Binder design against the CZB domain-containing protein from Acidithiobacillus

Target sequence: MRTSTEGFSSLFQQILTQLDRLRFDIDASIDAFAQGEIPPEILLTIAKADDVRWVSQVLEAVAGNDLRFQSDEWADHCACRLGKWMDGPGQEKFGKLPEFVALAEVHPEVHQTGKAVIAAFHSGDSSAVSAGVERLRQLSVLVQEKLDALRGSILSTERVEDSDPVLLTKA

Starting binder sequence: SPPKYSKKPAMPVTKYLIIQAIENQMKMTEEDIEVILRFLRRSGFSEEAVEEMRRILEELKRLLQ

Predicted structure:
Amino acid sequence: MRTSTEGFSSLFQQILTQLDRLRFDIDASIDAFAQGEIPPEILLTIAKADDVRWVSQVLEAVAGNDLRFQSDEWADHCACRLGKWMDGPGQEKFGKLPEFVALAEVHPEVHQTGKAVIAAFHSGDSSAVSAGVERLRQLSVLVQEKLDALRGSILSTERVEDSDPVLLTKA
Amino acid sequence: SPPKYSKKPAMPVTKYLIIQAIENQMKMTEEDIEVILRFLRRSGFSEEAVEEMRRILEELKRLLQ
Repeated sequence: MRTSTEGFSSLFQQILTQLDRLRFDIDASIDAFAQGEIPPEILLTIAKADDVRWVSQVLEAVAGNDLRFQSDEWADHCACRLGKWMDGPGQEKFGKLPEFVALAEVHPEVHQTGKAVIAAFHSGDSSAVSAGVERLRQLSVLVQEKLDALRGSILSTERVEDSDPVLLTKA
Repeated sequence: SPPKYSKKPAMPVTKYLIIQAIENQMKMTEEDIEVILRFLRRSGFSEEAVEEMRRILEELKRLLQ
């Protein structure tokens, strides 16, 4: 259950102030994520945040609150991180997992649907915008679920490595 | 011309996750919290800092429910 908008804003500022007091001396950063050195469980958590951010930006843009359509940065940013990992290191290490396959089936559709919503908005097709927005919300929930499922499967695989010399091969 | 990446300083992973959850109303799960705390421990943060971060993340989870 959400707090009121006014109370919500104040509590967010308290959280941000507490973060500043904690002084995060972080060796890891978003740049390390781009280089593929972050553990996969945190990488998939970052990818969830990227998905939600991208979807929110599409929804704000078609609501008329932000005209950042002109920049390709937000679209390329989301696709570059998760997609590159899935096409490289993720595929190599986890491509056999059913959860990896499930994520790979839905992740491209999020980007395609968001682009279609923006195109429909520019052409003035408000019926297509409404349908696309509904689909985009559904896809976002699904992608988040698939990311969580893959994260859980990867963590479970780490525990199984101690128990079977035949490696982690299953039918 | 679109920039590839901002010239802003790199943002720490944990701070990025919290800011994106706040700005974009991402629901935070118990597993999200545990993954973040595990990452902080692996990165060398003291148990005192990890415990304070736990309190922040649990409050954030409550607010985003």

Every structure and binding effect described here is predicted by computation rather than measured.

Once Q20K/I22V/L40G is in the sequence, predicted affinity is lower than in the starting design. Binder K20 gives up glutamine's contact with target A49 and forms a salt bridge with target D27, but sits against the like-charged target R53. The smaller V22 and G40 lose target F12 and F24, respectively, and the binder shifts. Lost hydrophobic packing and charge repulsion could both contribute.

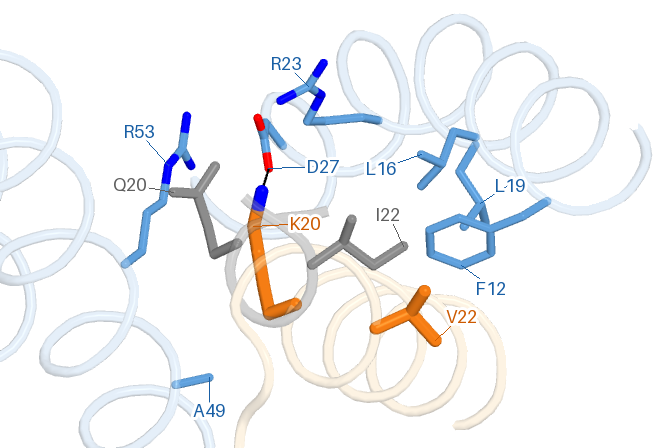
Q20K and I22V near target F12, D27, A49 and R53, with old side chains in gray, new ones in orange and target residues in blue. Here and below, any dashes link polar atoms that lie close in one sampled model; only those that persist from model to model count as bonds in the text.

Swapped into the best design so far, still the starting sequence, I36K sharply impairs predicted binding. Binder I36, in the second helix, only grazes target I42, yet the lysine variant has no reliable placement on the target. The substitution may put a charge where the binder needs hydrophobic packing.

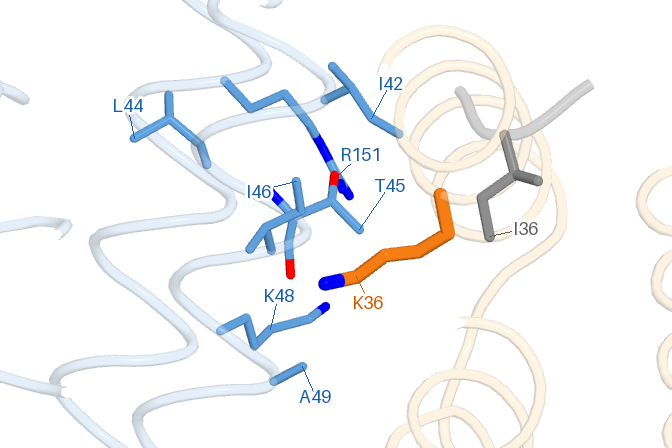
I36K laid onto the earlier design's pose, near target I42, T45, I46 and K48.

The Q20D/N24Y/Q65W variant is predicted to bind much worse. In the binder's first helix, Q20 rests on target A49 and R53, and N24 on target V52, R53 and S56, while the terminal Q65 has no lasting contact. A bulky tyrosine might crowd this patch, but the variant's position is uncertain and no substitution can be singled out.

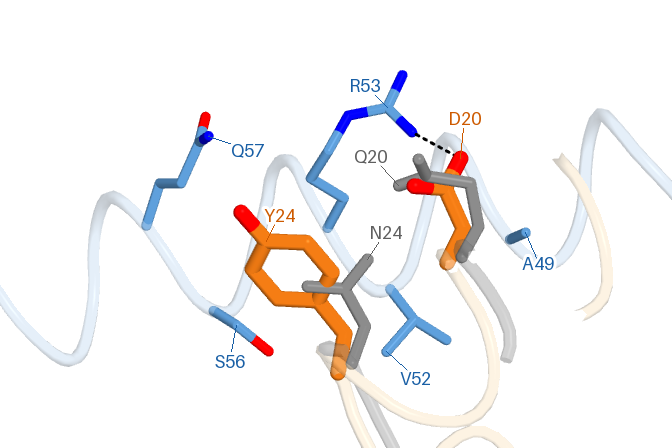
N24Y and Q20D near target A49, V52, R53 and S56.

With Y16L/L17K/N24D in place, expected affinity is far lower, and no dependable complex emerges. Binder Y16 ordinarily covers target I30 and I46 and hydrogen-bonds to target D50, a bond leucine cannot make. Lysine replaces binder L17 against target T45 and I46, a poor setting for a charge, and the binder's N24 becomes acidic too. Any of these could be costly.

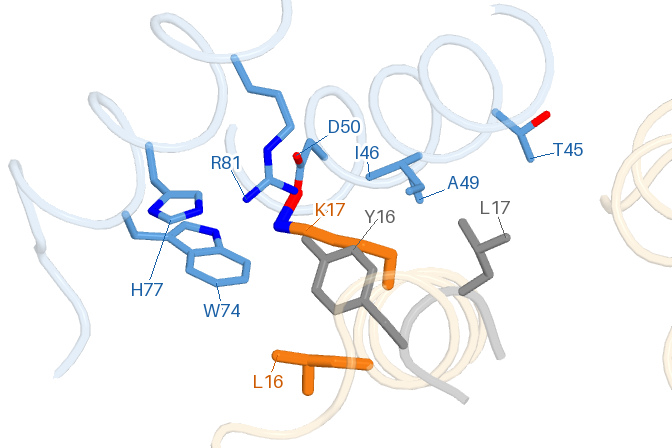
Y16L and L17K near target T45, I46, A49 and D50.

The F39I substitution leaves predicted binding about the same and is not kept. Binder residue 39 holds on to target I42 and trades target A28 for F33 as the pose moves. An aromatic ring appears dispensable in this hydrophobic spot.

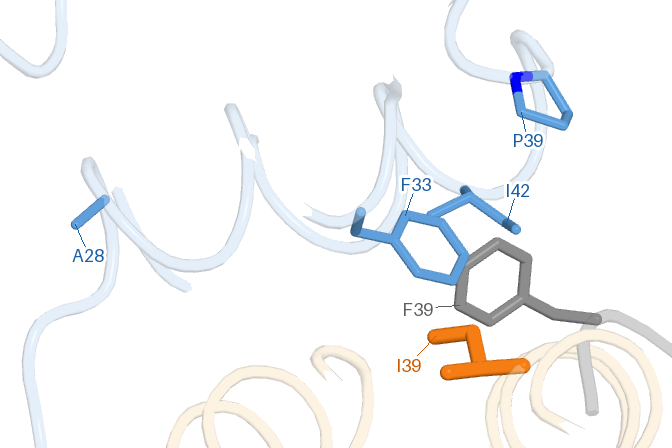
F39I near target A28, F33, P39 and I42.

The P2L/Q20D/F39L variant binds much worse in the model. Binder L2 only brushes target D162, where proline had no persistent contact. Binder D20 keeps target A49 but exchanges R53 for V52, and binder L39 keeps target I42 but loses A28. An acid against nonpolar side chains may be unfavorable, although neither step containing Q20D tests it alone.

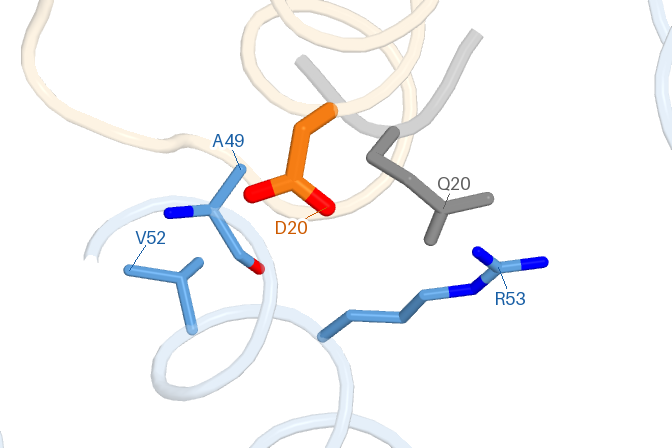
Q20D near target A49, V52 and R53.

Once I56S is introduced, predicted affinity falls steeply. Binder I56, in the third helix, lies against target Q18. Serine loses that contact and the binder adopts a different pose. Such a large effect suggests that the isoleucine may also support the binder's own fold.

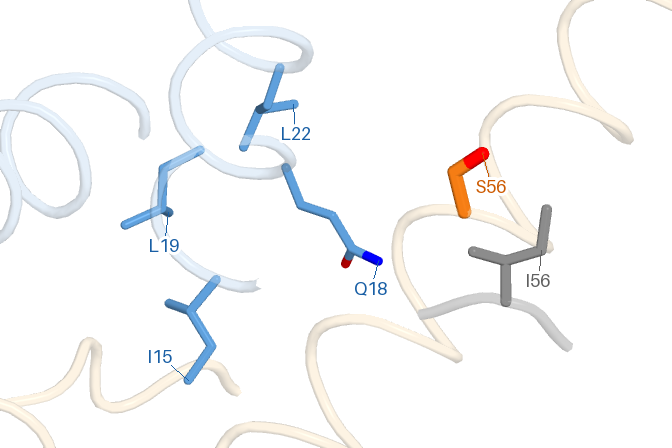
I56S near target I15, Q18, L19 and L22.

Added to the best design so far, A10L greatly weakens computed binding. Binder A10 makes only glancing contact with target S29, and leucine has no steady partner. The pose shifts, separating binder L17 from target I46 and binder I18 from target L19. The local contacts do not explain the size of the loss.

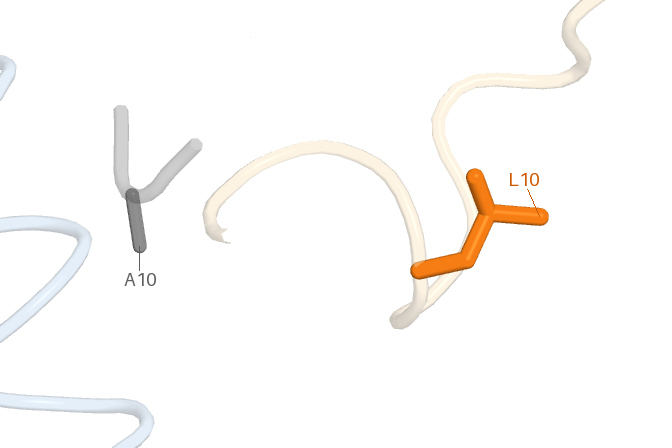
A10L, with the old binder laid onto the new pose and no target residue close enough to draw.

The Y5N variant is expected to bind about as well and is not carried forward. Neither side chain at this position in the binder's N-terminal loop engages the target consistently, which fits the neutral result.

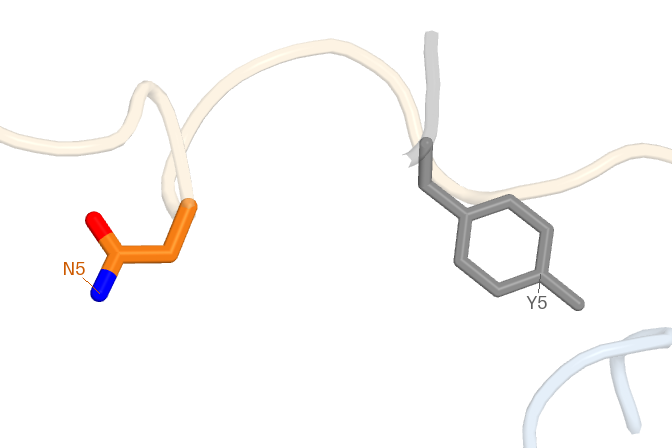
Y5N, with the old binder laid onto the new pose and no target residue near enough to show.

With D32Q in the sequence, modelled affinity is much lower. Binder D32, in the second helix, forms salt bridges with target K48 and R151, despite the nearby acidic target D148. Neutral glutamine loses the bridges and the binder shifts. This isolated substitution suggests that the attraction outweighs the repulsion and helps anchor the helix.

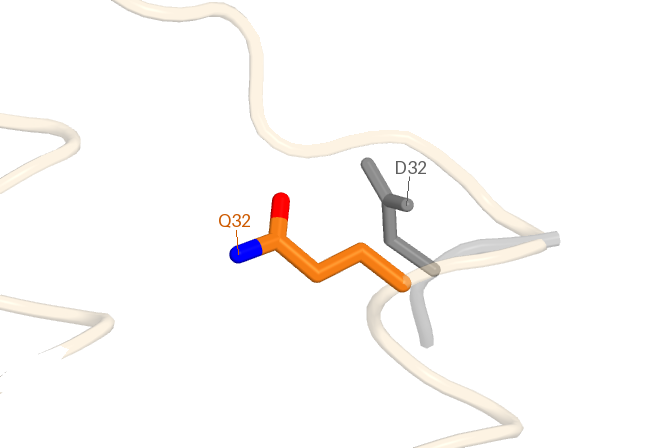
D32Q, with the old binder laid onto the new pose and no target residue within drawing range.

Swapped in alone, Q20N boosts predicted binding, and this variant becomes the best design so far. The shorter amide keeps target A49 and lets go of R53. The binder resettles, bringing its Y5 onto target P39 and its K8 and P9 onto target F33, while its I18, F45 and E52 lose target L19, I26 and L22, respectively. A compact, neutral side chain may suit this spot, but similar shifts occur in weaker variants, so the contacts explain the gain only partly.

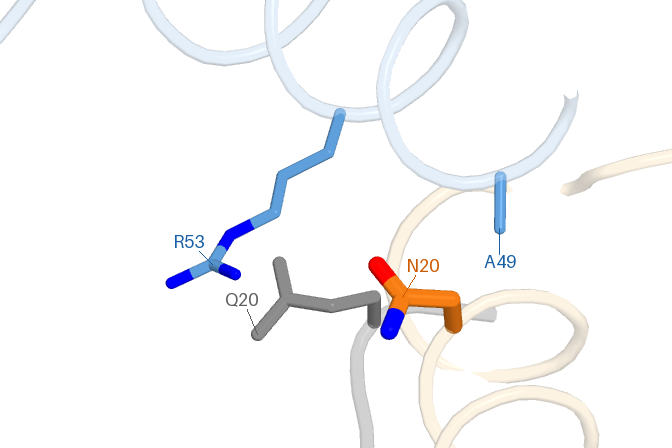
Q20N near target A49 and R53.

The I18Y variant, built on Q20N, is predicted to bind far worse. Neither residue at binder position 18 holds a target contact in this background. The pose nevertheless moves, and binder K8 and L17 lose target F33 and I46, respectively. The larger ring may act indirectly by disturbing how the first helix sits.

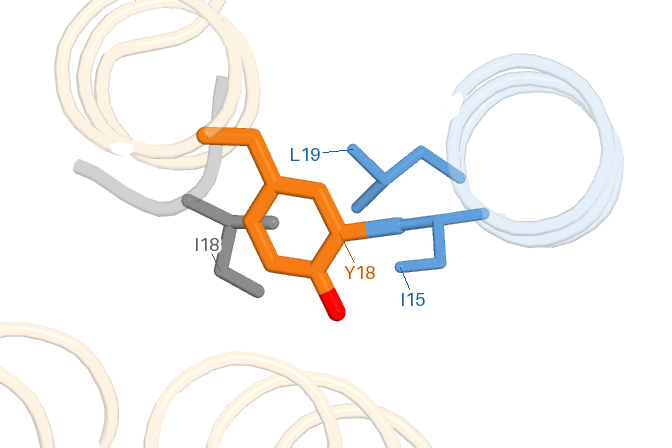
I18Y near target I15 and L19.

Once L17E/E31D/D32Q is present, expected affinity drops sharply, and the binder cannot be placed with confidence. The step puts an acid where binder L17 meets target T45 and I46, shortens the binder's E31, which pairs with target R151, and removes the charge that binder D32 offers target K48 and R151. D32Q, already damaging alone in the starting design, could account for much of this.

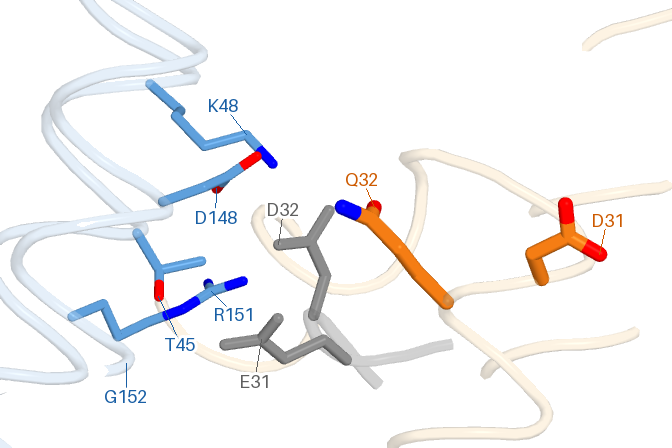
D32Q and E31D laid onto the earlier design's pose, near target K48, D148 and R151.

Introduced into the best design so far, Y16D/E31D/F39L severely impairs predicted binding and leaves the pose unresolved. Binder Y16 by now lies against target I26, I30, I46 and A49 and hydrogen-bonds to target D50 and R81. Aspartate would remove that broad surface and bring a like charge toward D50. It is a plausible cause, though the step also alters binder E31 at target R151 and binder F39 at target P39 and I42.

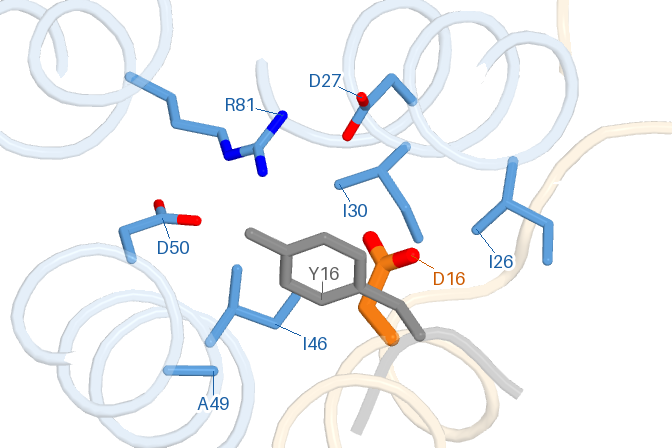
Y16D laid onto the earlier design's pose, near target I26, I30, I46, D50 and R81.

The Y16H/V35L/E52L variant also binds much worse in the prediction. Binder H16 hydrogen-bonds to target D27 and D50 and still touches I30, but loses I26, I46, A49 and R81. Binder L35 retains target R151 and reaches L155 while giving up valine's contacts with E41 and I42. Binder position 52 stays out of contact, and binder D32 loses its bridge to target K48. Hydrogen bonding at position 16 seems insufficient to offset these combined losses.

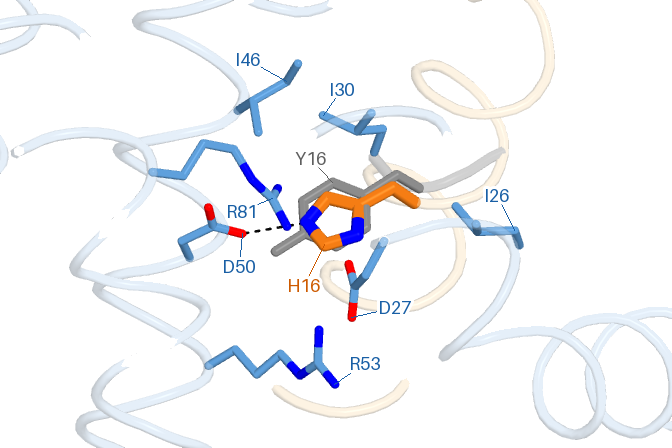
Y16H near target D27, I30, I46 and D50.

With I56R in place, computed affinity is far lower. Binder I56 has no stable target contact in the current pose, whereas arginine forms a salt bridge with target D25 in a different arrangement altogether. Serine and arginine both rearrange the complex, which points to a structural role for a hydrophobic residue here.

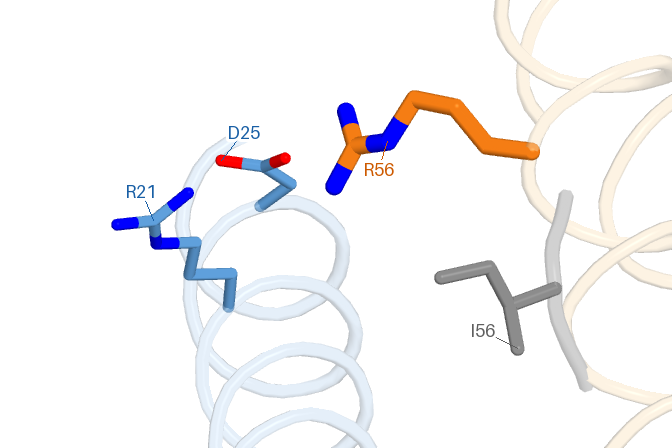
I56R near target R21 and D25, with the old binder laid onto the new pose.

Swapped in together, P9Q/E23R/F39Y improves predicted binding and gives a new best design so far. Binder Q9 keeps target F33, and binder Y39 keeps target P39 and I42. Binder E23 had paired with the target's R23. Its arginine replacement instead lies along target L16, L19 and D20 and forms salt bridges with target D20 and E60, despite the like charge of target R23. Binder Y16, I19 and N20 also gain contacts with that target arginine, while a few others go, including binder K8 with target F33. E23R changes the contacts most, but its share of the gain is not isolated.

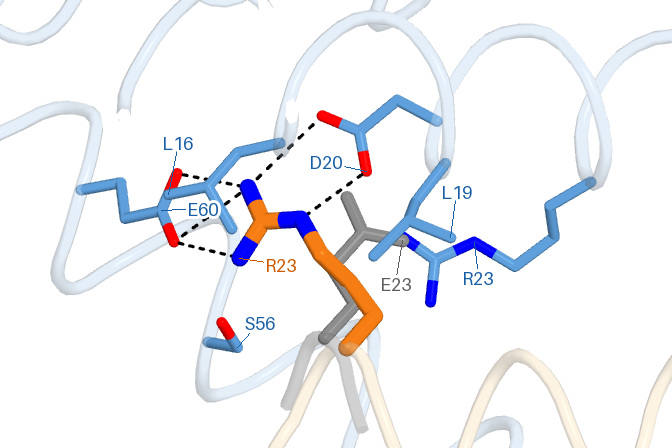
E23R near target L16, L19, D20, R23 and E60.

The N24Q/D32E/R38Q variant is predicted to bind far worse, with no trustworthy pose. Binder N24, which touches target V52 and hydrogen-bonds to S56, grows longer, as does binder D32, the partner of target K48 and R151. Binder R38 loses the charge that pairs it with target E41 and E158. Altered reach and lost salt bridges are both plausible causes.

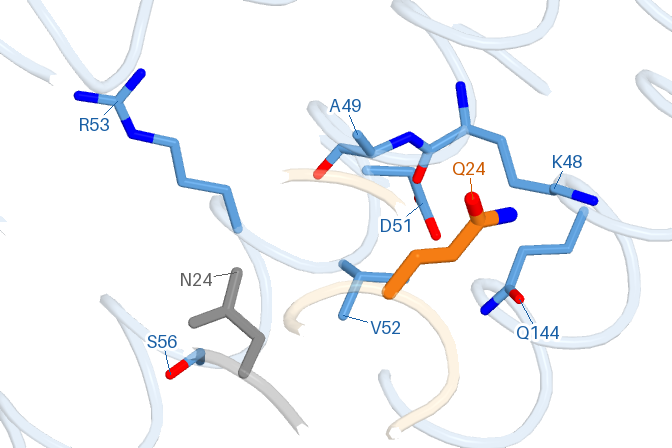
N24Q laid onto the earlier design's pose, near target V52, R53 and S56.

The best design overall carries P9Q/Q20N/E23R/F39Y. Its interface is modelled with confidence, and it is predicted to bind far better than the starting design.

Final binder sequence: SPPKYSKKQAMPVTKYLIINAIRNQMKMTEEDIEVILRYLRRSGFSEEAVEEMRRILEELKRLLQ

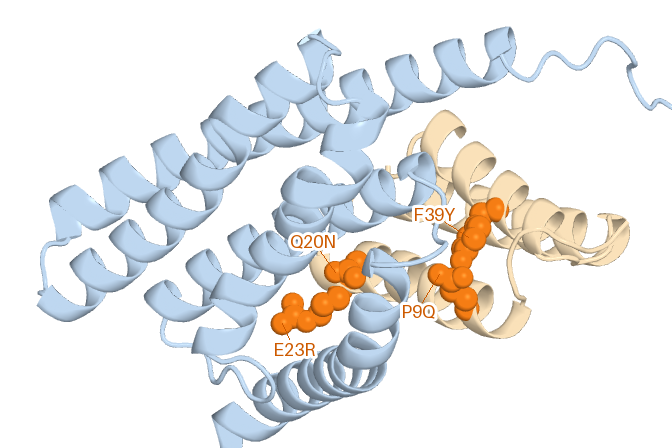
The whole final complex, with the target in pale blue, the binder in pale orange and side chains that differ from the start as orange spheres.

For this target, the predictions favor a hydrophobic center bordered by matched charges. Binder V13, L17, M26, V35 and Y39 cover the surface around target I42, I46 and A49, with position 39 appearing to tolerate an aliphatic or aromatic side chain. Binder Y16 supplies both a ring for target I26, I30 and I46 and a hydrogen bond to target D50. Short, neutral amides at binder positions 20 and 24 suit the patch from target A49 to S56.

Around that center, the predictions favor binder acids at 31 and 32 facing target R151 and K48, and arginines at 38 and 42 facing target E41 and E158. Arginine at binder position 23 suits target D20 and E60. The evidence is firmest for N20 and D32, where single substitutions isolate the effect, while the other preferences rest mostly on contacts or combined changes. The predictions argue against neutralizing binder D32, enlarging A10 or I18, and making I36 or I56 polar or charged, even where those residues hardly meet the target.